Interviewer: The target is a macro domain-containing protein from Bdelloidea, possibly just one domain of it: MSAITIVRPNNISIQFKFNNSSLVVTMKQGDLSKEECDAIVNPTNNNMKPDGGLDNILHSVGGSFYSAQVMIMTKRFEEYSCPTGQSRIFLNDADNKTPFIINTVGPIYSAAECQKSALQLTSCYYTSLSLANLYGLASIAYSAISCGQHAYPTEQAAKIAFESVQKYAFNVSDIRFVLFDQHIYDTFVNEWCKLANEK

The starting binder is a nanobody, numbered sequentially along its chain: QVQLVQSGGGLVQAGGSLRLSCAASVRSSTLLRMGWYRQAPGKQRELVADIFWDGVPLYADSGKGRFTISRDNAKNTVYLQMNRLKPEDTAVYYCHAEDVGGGFTDAWGQGTQVTVSS

In silico complex, binder last:
Amino acid sequence: MSAITIVRPNNISIQFKFNNSSLVVTMKQGDLSKEECDAIVNPTNNNMKPDGGLDNILHSVGGSFYSAQVMIMTKRFEEYSCPTGQSRIFLNDADNKTPFIINTVGPIYSAAECQKSALQLTSCYYTSLSLANLYGLASIAYSAISCGQHAYPTEQAAKIAFESVQKYAFNVSDIRFVLFDQHIYDTFVNEWCKLANEK
Amino acid sequence: QVQLVQSGGGLVQAGGSLRLSCAASVRSSTLLRMGWYRQAPGKQRELVADIFWDGVPLYADSGKGRFTISRDNAKNTVYLQMNRLKPEDTAVYYCHAEDVGGGFTDAWGQGTQVTVSS
């Protein structure tokens, strides 16, 4: 039996079941802001201020308490609030079905410093999963960190995600990638299918 | 494969200080984290301190407030300064590094004995 079982429950989702653990990773095409799980990961900039796109939507959905928590942290600890590659956890008072939002600061991709970009993106998964484990969370949902305006090459980002979730999930058993853009979704699925079959 | 070469350690009286060093065969800035674990006889290896690629330290409770981890990127070396040592700090200390650049591999140093006498 292979180490990873691939299941396709419908046309817009795929599951990767890691047979040596309780980990199931679901990739689906959709809107991360509507996901119902223990934590949603908001990819944001290093000052954690709303800057449009998904981040702006999550500030709207997360309500005034989430936004106030983020504002207090950035106002008091500006240079220490959240460096690139780090994560911070916040309560989501607007929705009891998704009690936490984890902000993570993904790298702006640099081909000249591609090793540093890879370390930073890996650290986003490590630190966000560490927070999820610390808080006893069973589920966590991601977008494709840094694959939008931060221009991380999607195939490389998908490989880092594949390796990181296996290594850092620990007690988190339900990891989701909710990917809005069709090209990003197809690339993640194709890359993970290749990597899973190599196992 | 990352090779880690440790130096420092030895015998010290309680209340004394030691500094451990660990030099990496690759640029330490390309590693996700480096740090120290320790293992006393009959016990499991336990984290003492880590330092992340961006300089953020992490300390276990056992040495918090007494131990300081730092890095010198020019020498590809991390240091653990241990102050106010206690007999319960007696253990073999292992340098550890995690590399994510070419794969997710861990590397371990050869170990160095720290003995704290009362």

How does it sit?

Designer: It has no reliably predicted position on the target. All structures and binding outcomes here are computed rather than measured.

Interviewer: In what direction, if any, does Asp106→Phe, in the binder's CDR3, move binding?

Designer: Downward, in the prediction. An acid becomes an aromatic ring, but neither version docks convincingly, so contacts can't explain the drop.

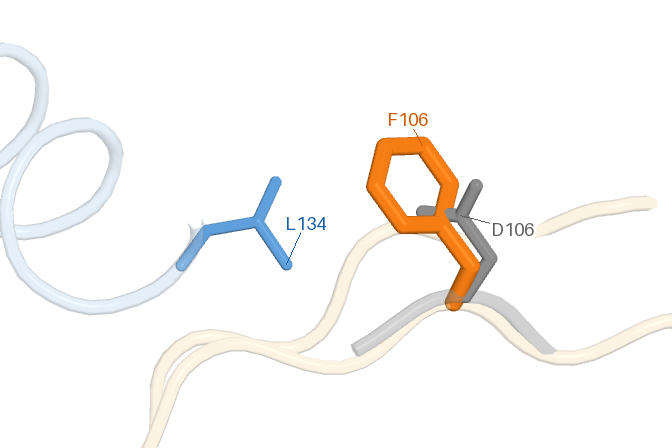
Asp106→Phe with the target's Leu134, the old binder overlaid on the new pose; close-ups show old side chains gray, new ones orange and target residues blue. Each close-up shows one of several predicted models, with close polar atoms joined by dashes; a bond that most other predictions lack is treated as absent in the text.

Interviewer: Does Ser29→Glu, in CDR1, leave it binding any differently?

Designer: Yes, it is predicted to bind more strongly. A defined pose appears against a largely helical face of the target. Glu29 only grazes the target's Leu119, too little to explain the gain. This candidate becomes the parent sequence.

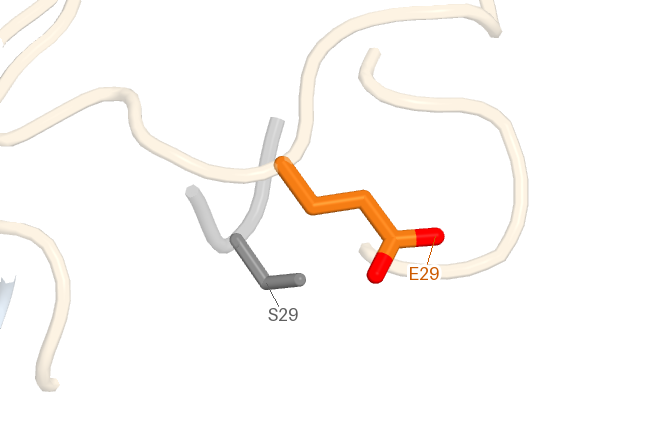
Ser29→Glu, with the old binder overlaid on the new pose and no target residue near enough to draw.

Interviewer: Does Trp53→Tyr, in CDR2, compromise binding?

Designer: Yes, severely, by the prediction. Trp53 rests on the target's Leu119 and Ser123 and hydrogen-bonds to that serine. With tyrosine, the pose becomes uncertain. Perhaps this particular parent depends on the larger ring.

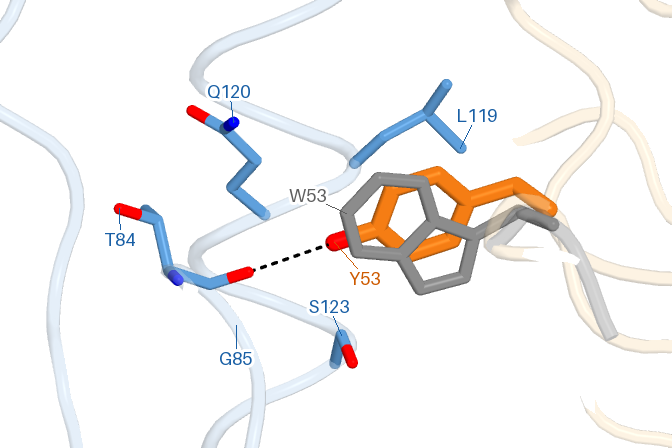
Trp53→Tyr near the target's Leu119, Gln120 and Ser123.

Interviewer: Is binding better after Leu32→Asp in CDR1, with Phe104→Tyr and Asp106→Ser in CDR3?

Designer: No, it's predicted to be far worse, with no dependable pose. In the parent, Leu32 lies against the target's Leu119, Ser123, Tyr126 and Tyr168. Phe104 contacts Thr122, Glu163 and Tyr168, and its backbone hydrogen-bonds to Lys167, with which Asp106 forms a salt bridge. Burying an acid or losing that bridge could each be costly, but the mutations can't be separated.

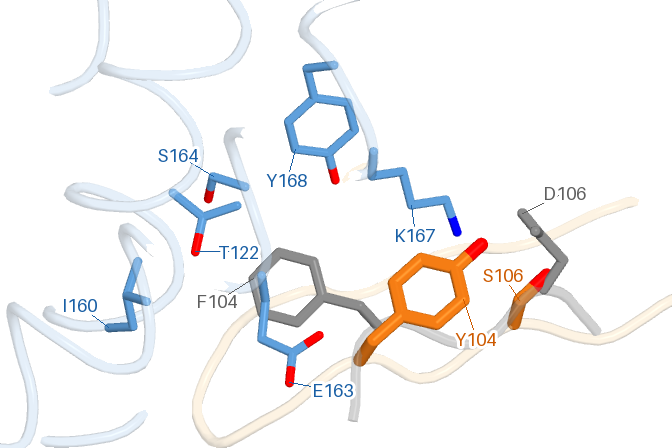
Phe104→Tyr and Asp106→Ser overlaid on the parent's pose, near the target's Thr122, Glu163, Lys167 and Tyr168.

Interviewer: Is the Thr105→Ile candidate, changed in CDR3, a stronger binder or a weaker one?

Designer: Neither; its modelled binding is about equal. Thr105 just brushes the target's Lys167, and isoleucine makes no lasting contact, suggesting a peripheral position. The binder's Leu32 trades Tyr126 and Tyr168 for Thr122, and its Thr30 leaves Gln115. The parent keeps threonine.

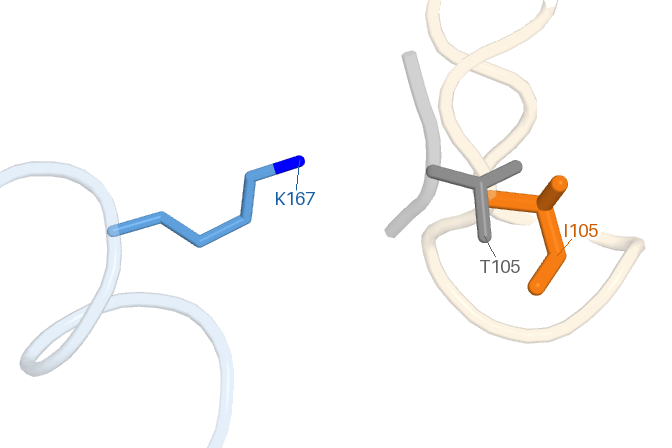
Thr105→Ile beside the target's Lys167.

Interviewer: Which way does binding move with Arg33→Asn, Phe52→Leu and Val100→Pro, one in each CDR?

Designer: Steeply downward, as computed, and the pose is no longer reliable. Arg33 lies against and hydrogen-bonds to the target's Tyr126, Phe52 contacts Tyr126 and Thr127, and Val100 touches Leu119 and Thr122. Shorter side chains might uncover Tyr126, and proline might distort CDR3, but none can be singled out.

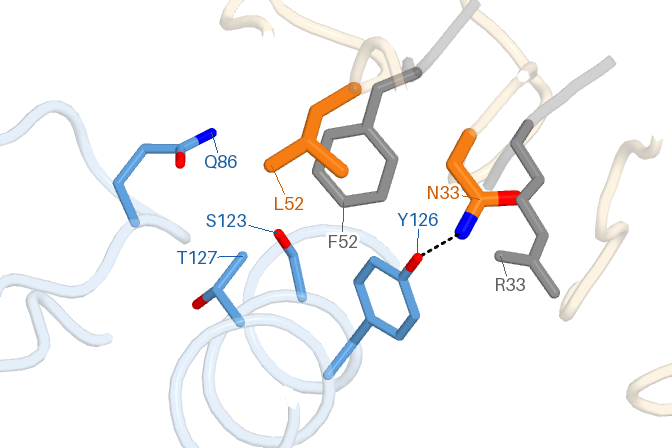
Phe52→Leu and Arg33→Asn near the target's Gln86, Ser123, Tyr126 and Thr127.

Interviewer: Does Arg33→Ser on its own make any difference?

Designer: Yes, predicted binding is much weaker, without a settled pose. Serine probably can't reach the target's Tyr126 to replace arginine's packing and hydrogen bond, though arginine may also support the neighbouring loops.

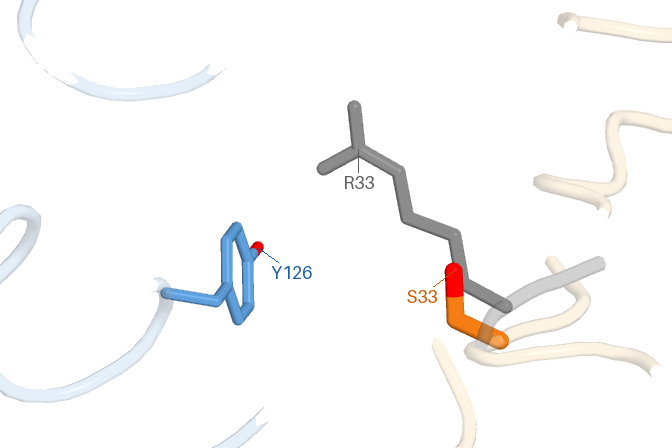
Arg33→Ser beside the target's Tyr126.

Interviewer: Does Leu32→Phe compromise binding?

Designer: No, it's a large predicted improvement. Like leucine, phenylalanine contacts the target's Leu119, Ser123 and Tyr126, but it touches Thr122 instead of Tyr168. The broad ring plausibly fills this mostly nonpolar patch better. The gain comes even though the binder's Phe52 leaves Thr127 and its Trp53 loses the hydrogen bond to Ser123. Phe32 joins Glu29 in the parent sequence.

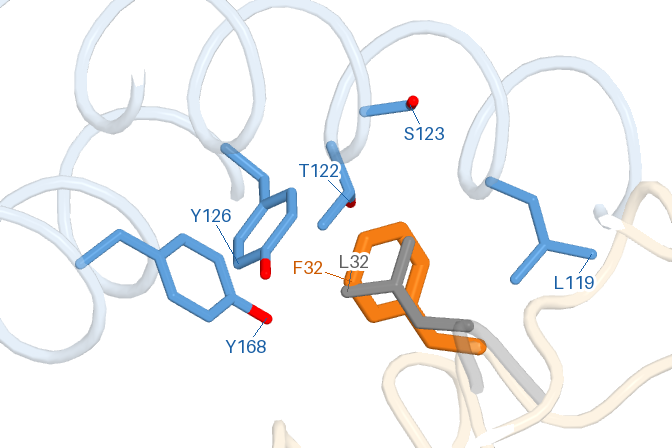
Leu32→Phe among the target's Leu119, Thr122, Ser123, Tyr126 and Tyr168.

Interviewer: Is binding better after Asp54→Gly in CDR2, with Phe104→Tyr and Asp106→Asn?

Designer: No, it's expected to be far worse, and the docking is uncertain. Asp54 hydrogen-bonds to the target's Gln86, which glycine has no side chain to do. Neutral asparagine can't reproduce Asp106's salt bridge to Lys167. Tyrosine adds a hydroxyl where Phe104 nestles against Thr122, Ile160, Glu163 and Lys167. Any of these could contribute.

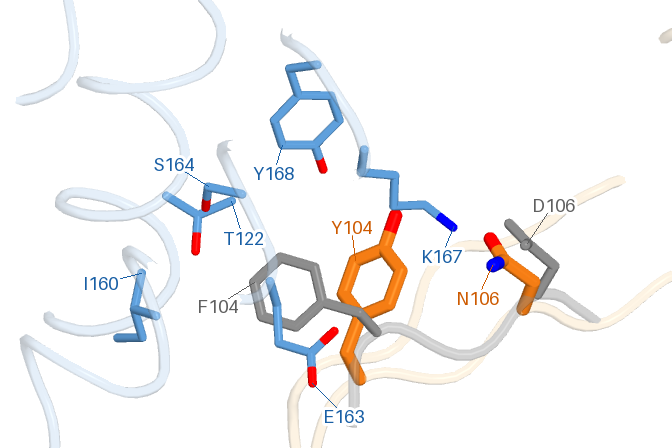
Phe104→Tyr and Asp106→Asn overlaid on the parent's pose, near the target's Thr122, Ile160, Glu163 and Lys167.

Interviewer: Does Phe32→Ile give a stronger binder or a weaker one?

Designer: A much weaker one, by the prediction, although isoleucine touches the same target residues: Leu119, Thr122, Ser123 and Tyr126. The binder's Phe52 even regains Thr127, Trp53 recovers its hydrogen bond, and Phe104 shifts from Ile160 to Tyr168. Shape seems to matter: a smaller, branched side chain can reach the same neighbours yet fill the space poorly.

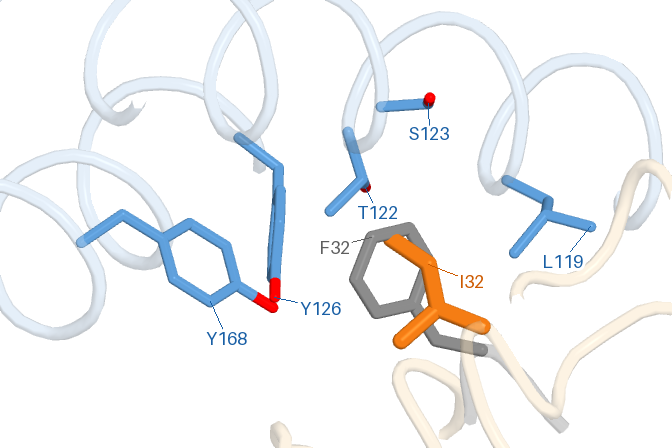
Phe32→Ile among the target's Leu119, Thr122, Ser123, Tyr126 and Tyr168.

Interviewer: In what direction does Leu31→Pro, in CDR1, move binding?

Designer: Sharply downward in the prediction, with no trustworthy pose. Leu31 hardly meets the target's Leu119, so lost contact explains little. Proline restricts the backbone and may misplace the neighbouring Phe32.

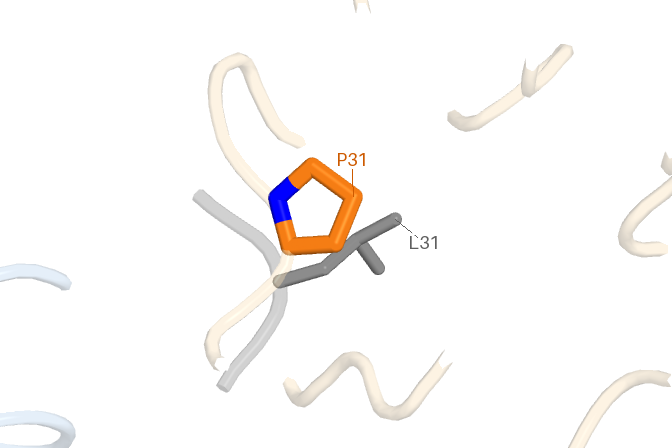
Leu31→Pro overlaid on the parent's pose, with no target residue near enough to draw.

Interviewer: Does Glu29→Trp leave it binding any differently?

Designer: Yes, far more weakly, as modelled, and the pose is unresolved. Glu29 only skims the target's Leu119, so its contacts don't account for this. Since glutamate fares better than both serine and tryptophan, its charge may help at this edge.

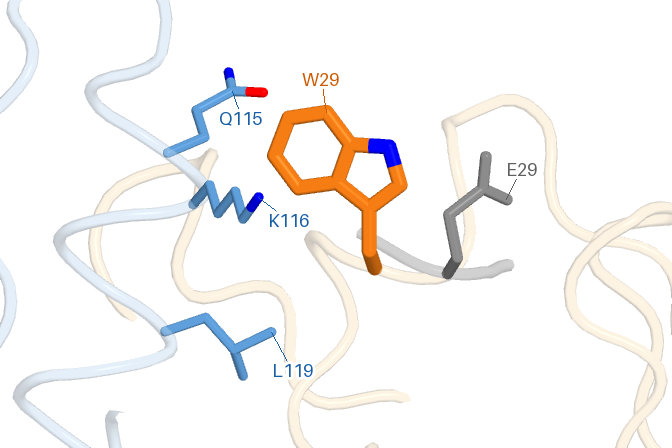
Glu29→Trp near the target's Gln115, Lys116 and Leu119.

Interviewer: Does Phe52→Ile compromise binding?

Designer: Yes, heavily, in the prediction. Both side chains contact the target's Tyr126, and the binder's Phe32 even gains Tyr168. My inference is that a flat ring meets Tyr126 better than a branched aliphatic group does.

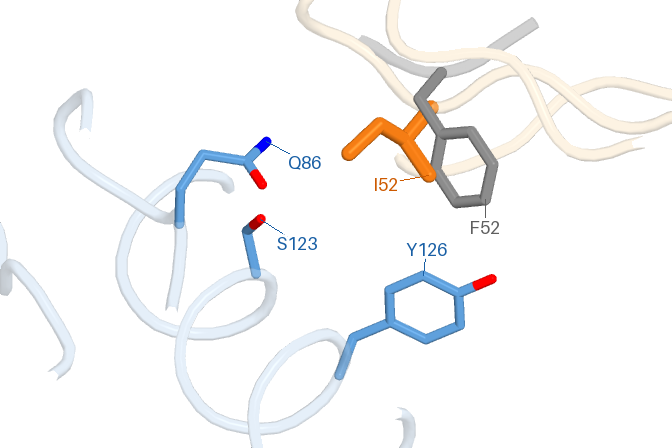
Phe52→Ile near the target's Gln86, Ser123 and Tyr126.

Interviewer: Is binding better after Arg33→Glu, with Glu98→Gln and Val100→Leu in CDR3?

Designer: No, computed binding is far worse, and no clear pose remains. Glu98 lies against the target's Lys167 and Tyr168, forming a salt bridge to the first and a hydrogen bond to the second; glutamine lacks the charge for that bridge. The candidate also reverses the charge of Arg33, now only grazing Tyr126, and reshapes the contact with Leu119 and Thr122 at position 100. Their individual effects are unknown.

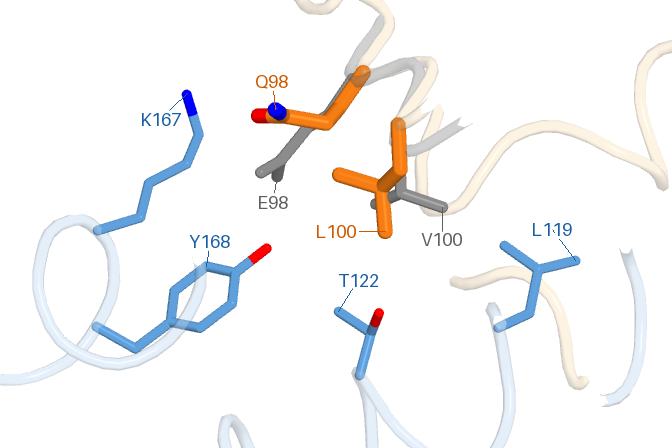
Glu98→Gln and Val100→Leu overlaid on the parent's pose, near the target's Leu119, Thr122, Lys167 and Tyr168.

Interviewer: Do Leu31→Arg, Glu98→Phe and Val100→Tyr make a stronger binder or a weaker one?

Designer: A far weaker one is predicted, with no convincing placement. Phenylalanine can't make Glu98's polar bonds to the target's Lys167 and Tyr168, tyrosine may crowd Val100's spot on Leu119 and Thr122, and arginine adds charge where Leu31 brushes Leu119. Again, the cause isn't isolated.

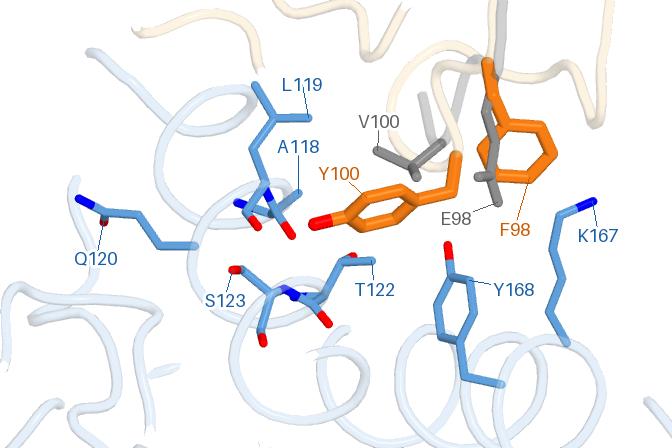
Val100→Tyr and Glu98→Phe overlaid on the parent's pose, near the target's Leu119, Thr122, Lys167 and Tyr168.

Interviewer: Which way does binding move with Trp53→Tyr, plus Val100→Ile and Gly102→Arg in CDR3?

Designer: Upward, by the prediction. Tyr53 keeps tryptophan's contacts with the target's Leu119, Gln120 and Ser123. Ile100 keeps Leu119 and Thr122 and adds Ala118, perhaps through its extra carbon. Like glycine, Arg102 makes no persistent contact. The binder's Phe32 and Phe104 both gain Tyr168, while Phe104 leaves Ile160. No single mutation earns the credit, but all are carried forward. Trp53→Tyr fares badly alone in the earlier parent, so its effect seems to depend on its surroundings.

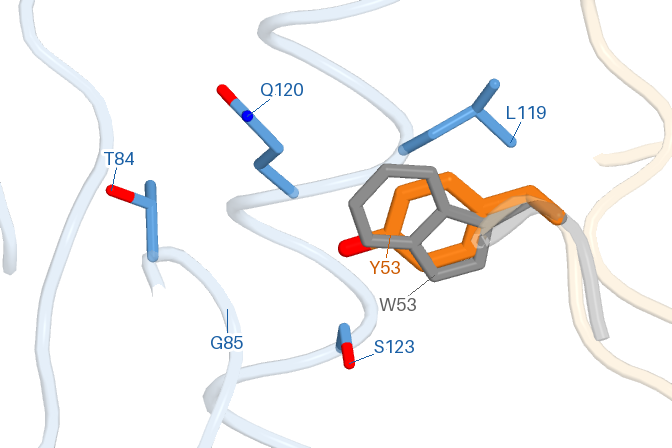
Trp53→Tyr, from the combined candidate, near the target's Leu119, Gln120 and Ser123.

Interviewer: Which design is best overall?

Designer: That one, carrying Ser29→Glu, Leu32→Phe, Trp53→Tyr, Val100→Ile and Gly102→Arg. It has a confidently modelled interface and is predicted to bind far better than the start: QVQLVQSGGGLVQAGGSLRLSCAASVRSETLFRMGWYRQAPGKQRELVADIFYDGVPLYADSGKGRFTISRDNAKNTVYLQMNRLKPEDTAVYYCHAEDIGRGFTDAWGQGTQVTVSS

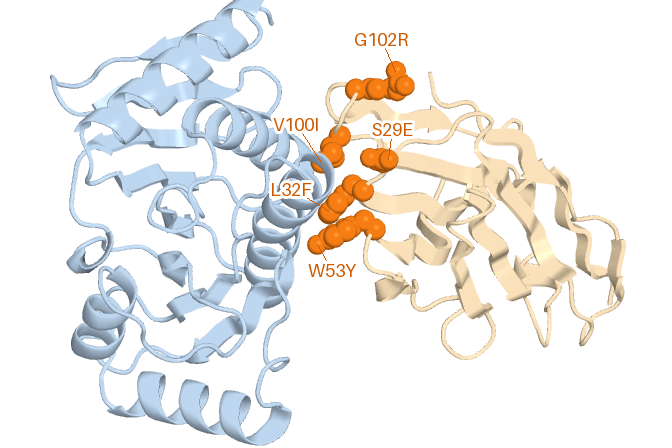
The final complex, with the target pale blue, the binder pale orange and side chains that differ from the start as orange spheres.

Interviewer: What does this target want from a binder?

Designer: The predictions favor close nonpolar packing on its helical face. Phenylalanine at binder position 32 covers the target's Leu119, Thr122, Ser123, Tyr126 and Tyr168, and another at 52 meets Tyr126. Around them sit an aromatic at 53, a compact hydrophobic residue at 100, and Phe104 against Thr122, Glu163, Lys167 and Tyr168.

The favored design also offers acids: Glu98 and Asp106 pair with the target's Lys167, and Asp54 hydrogen-bonds to Gln86, though none is changed alone in a well-defined pose. At the edge, the binder's Glu29 and Thr30 rest on Gln115.

The predictions argue for keeping Glu29 and Arg33 despite their sparse contacts, and against isoleucine at 32 or 52, proline at 31, and combinations that strip away the acids facing Lys167.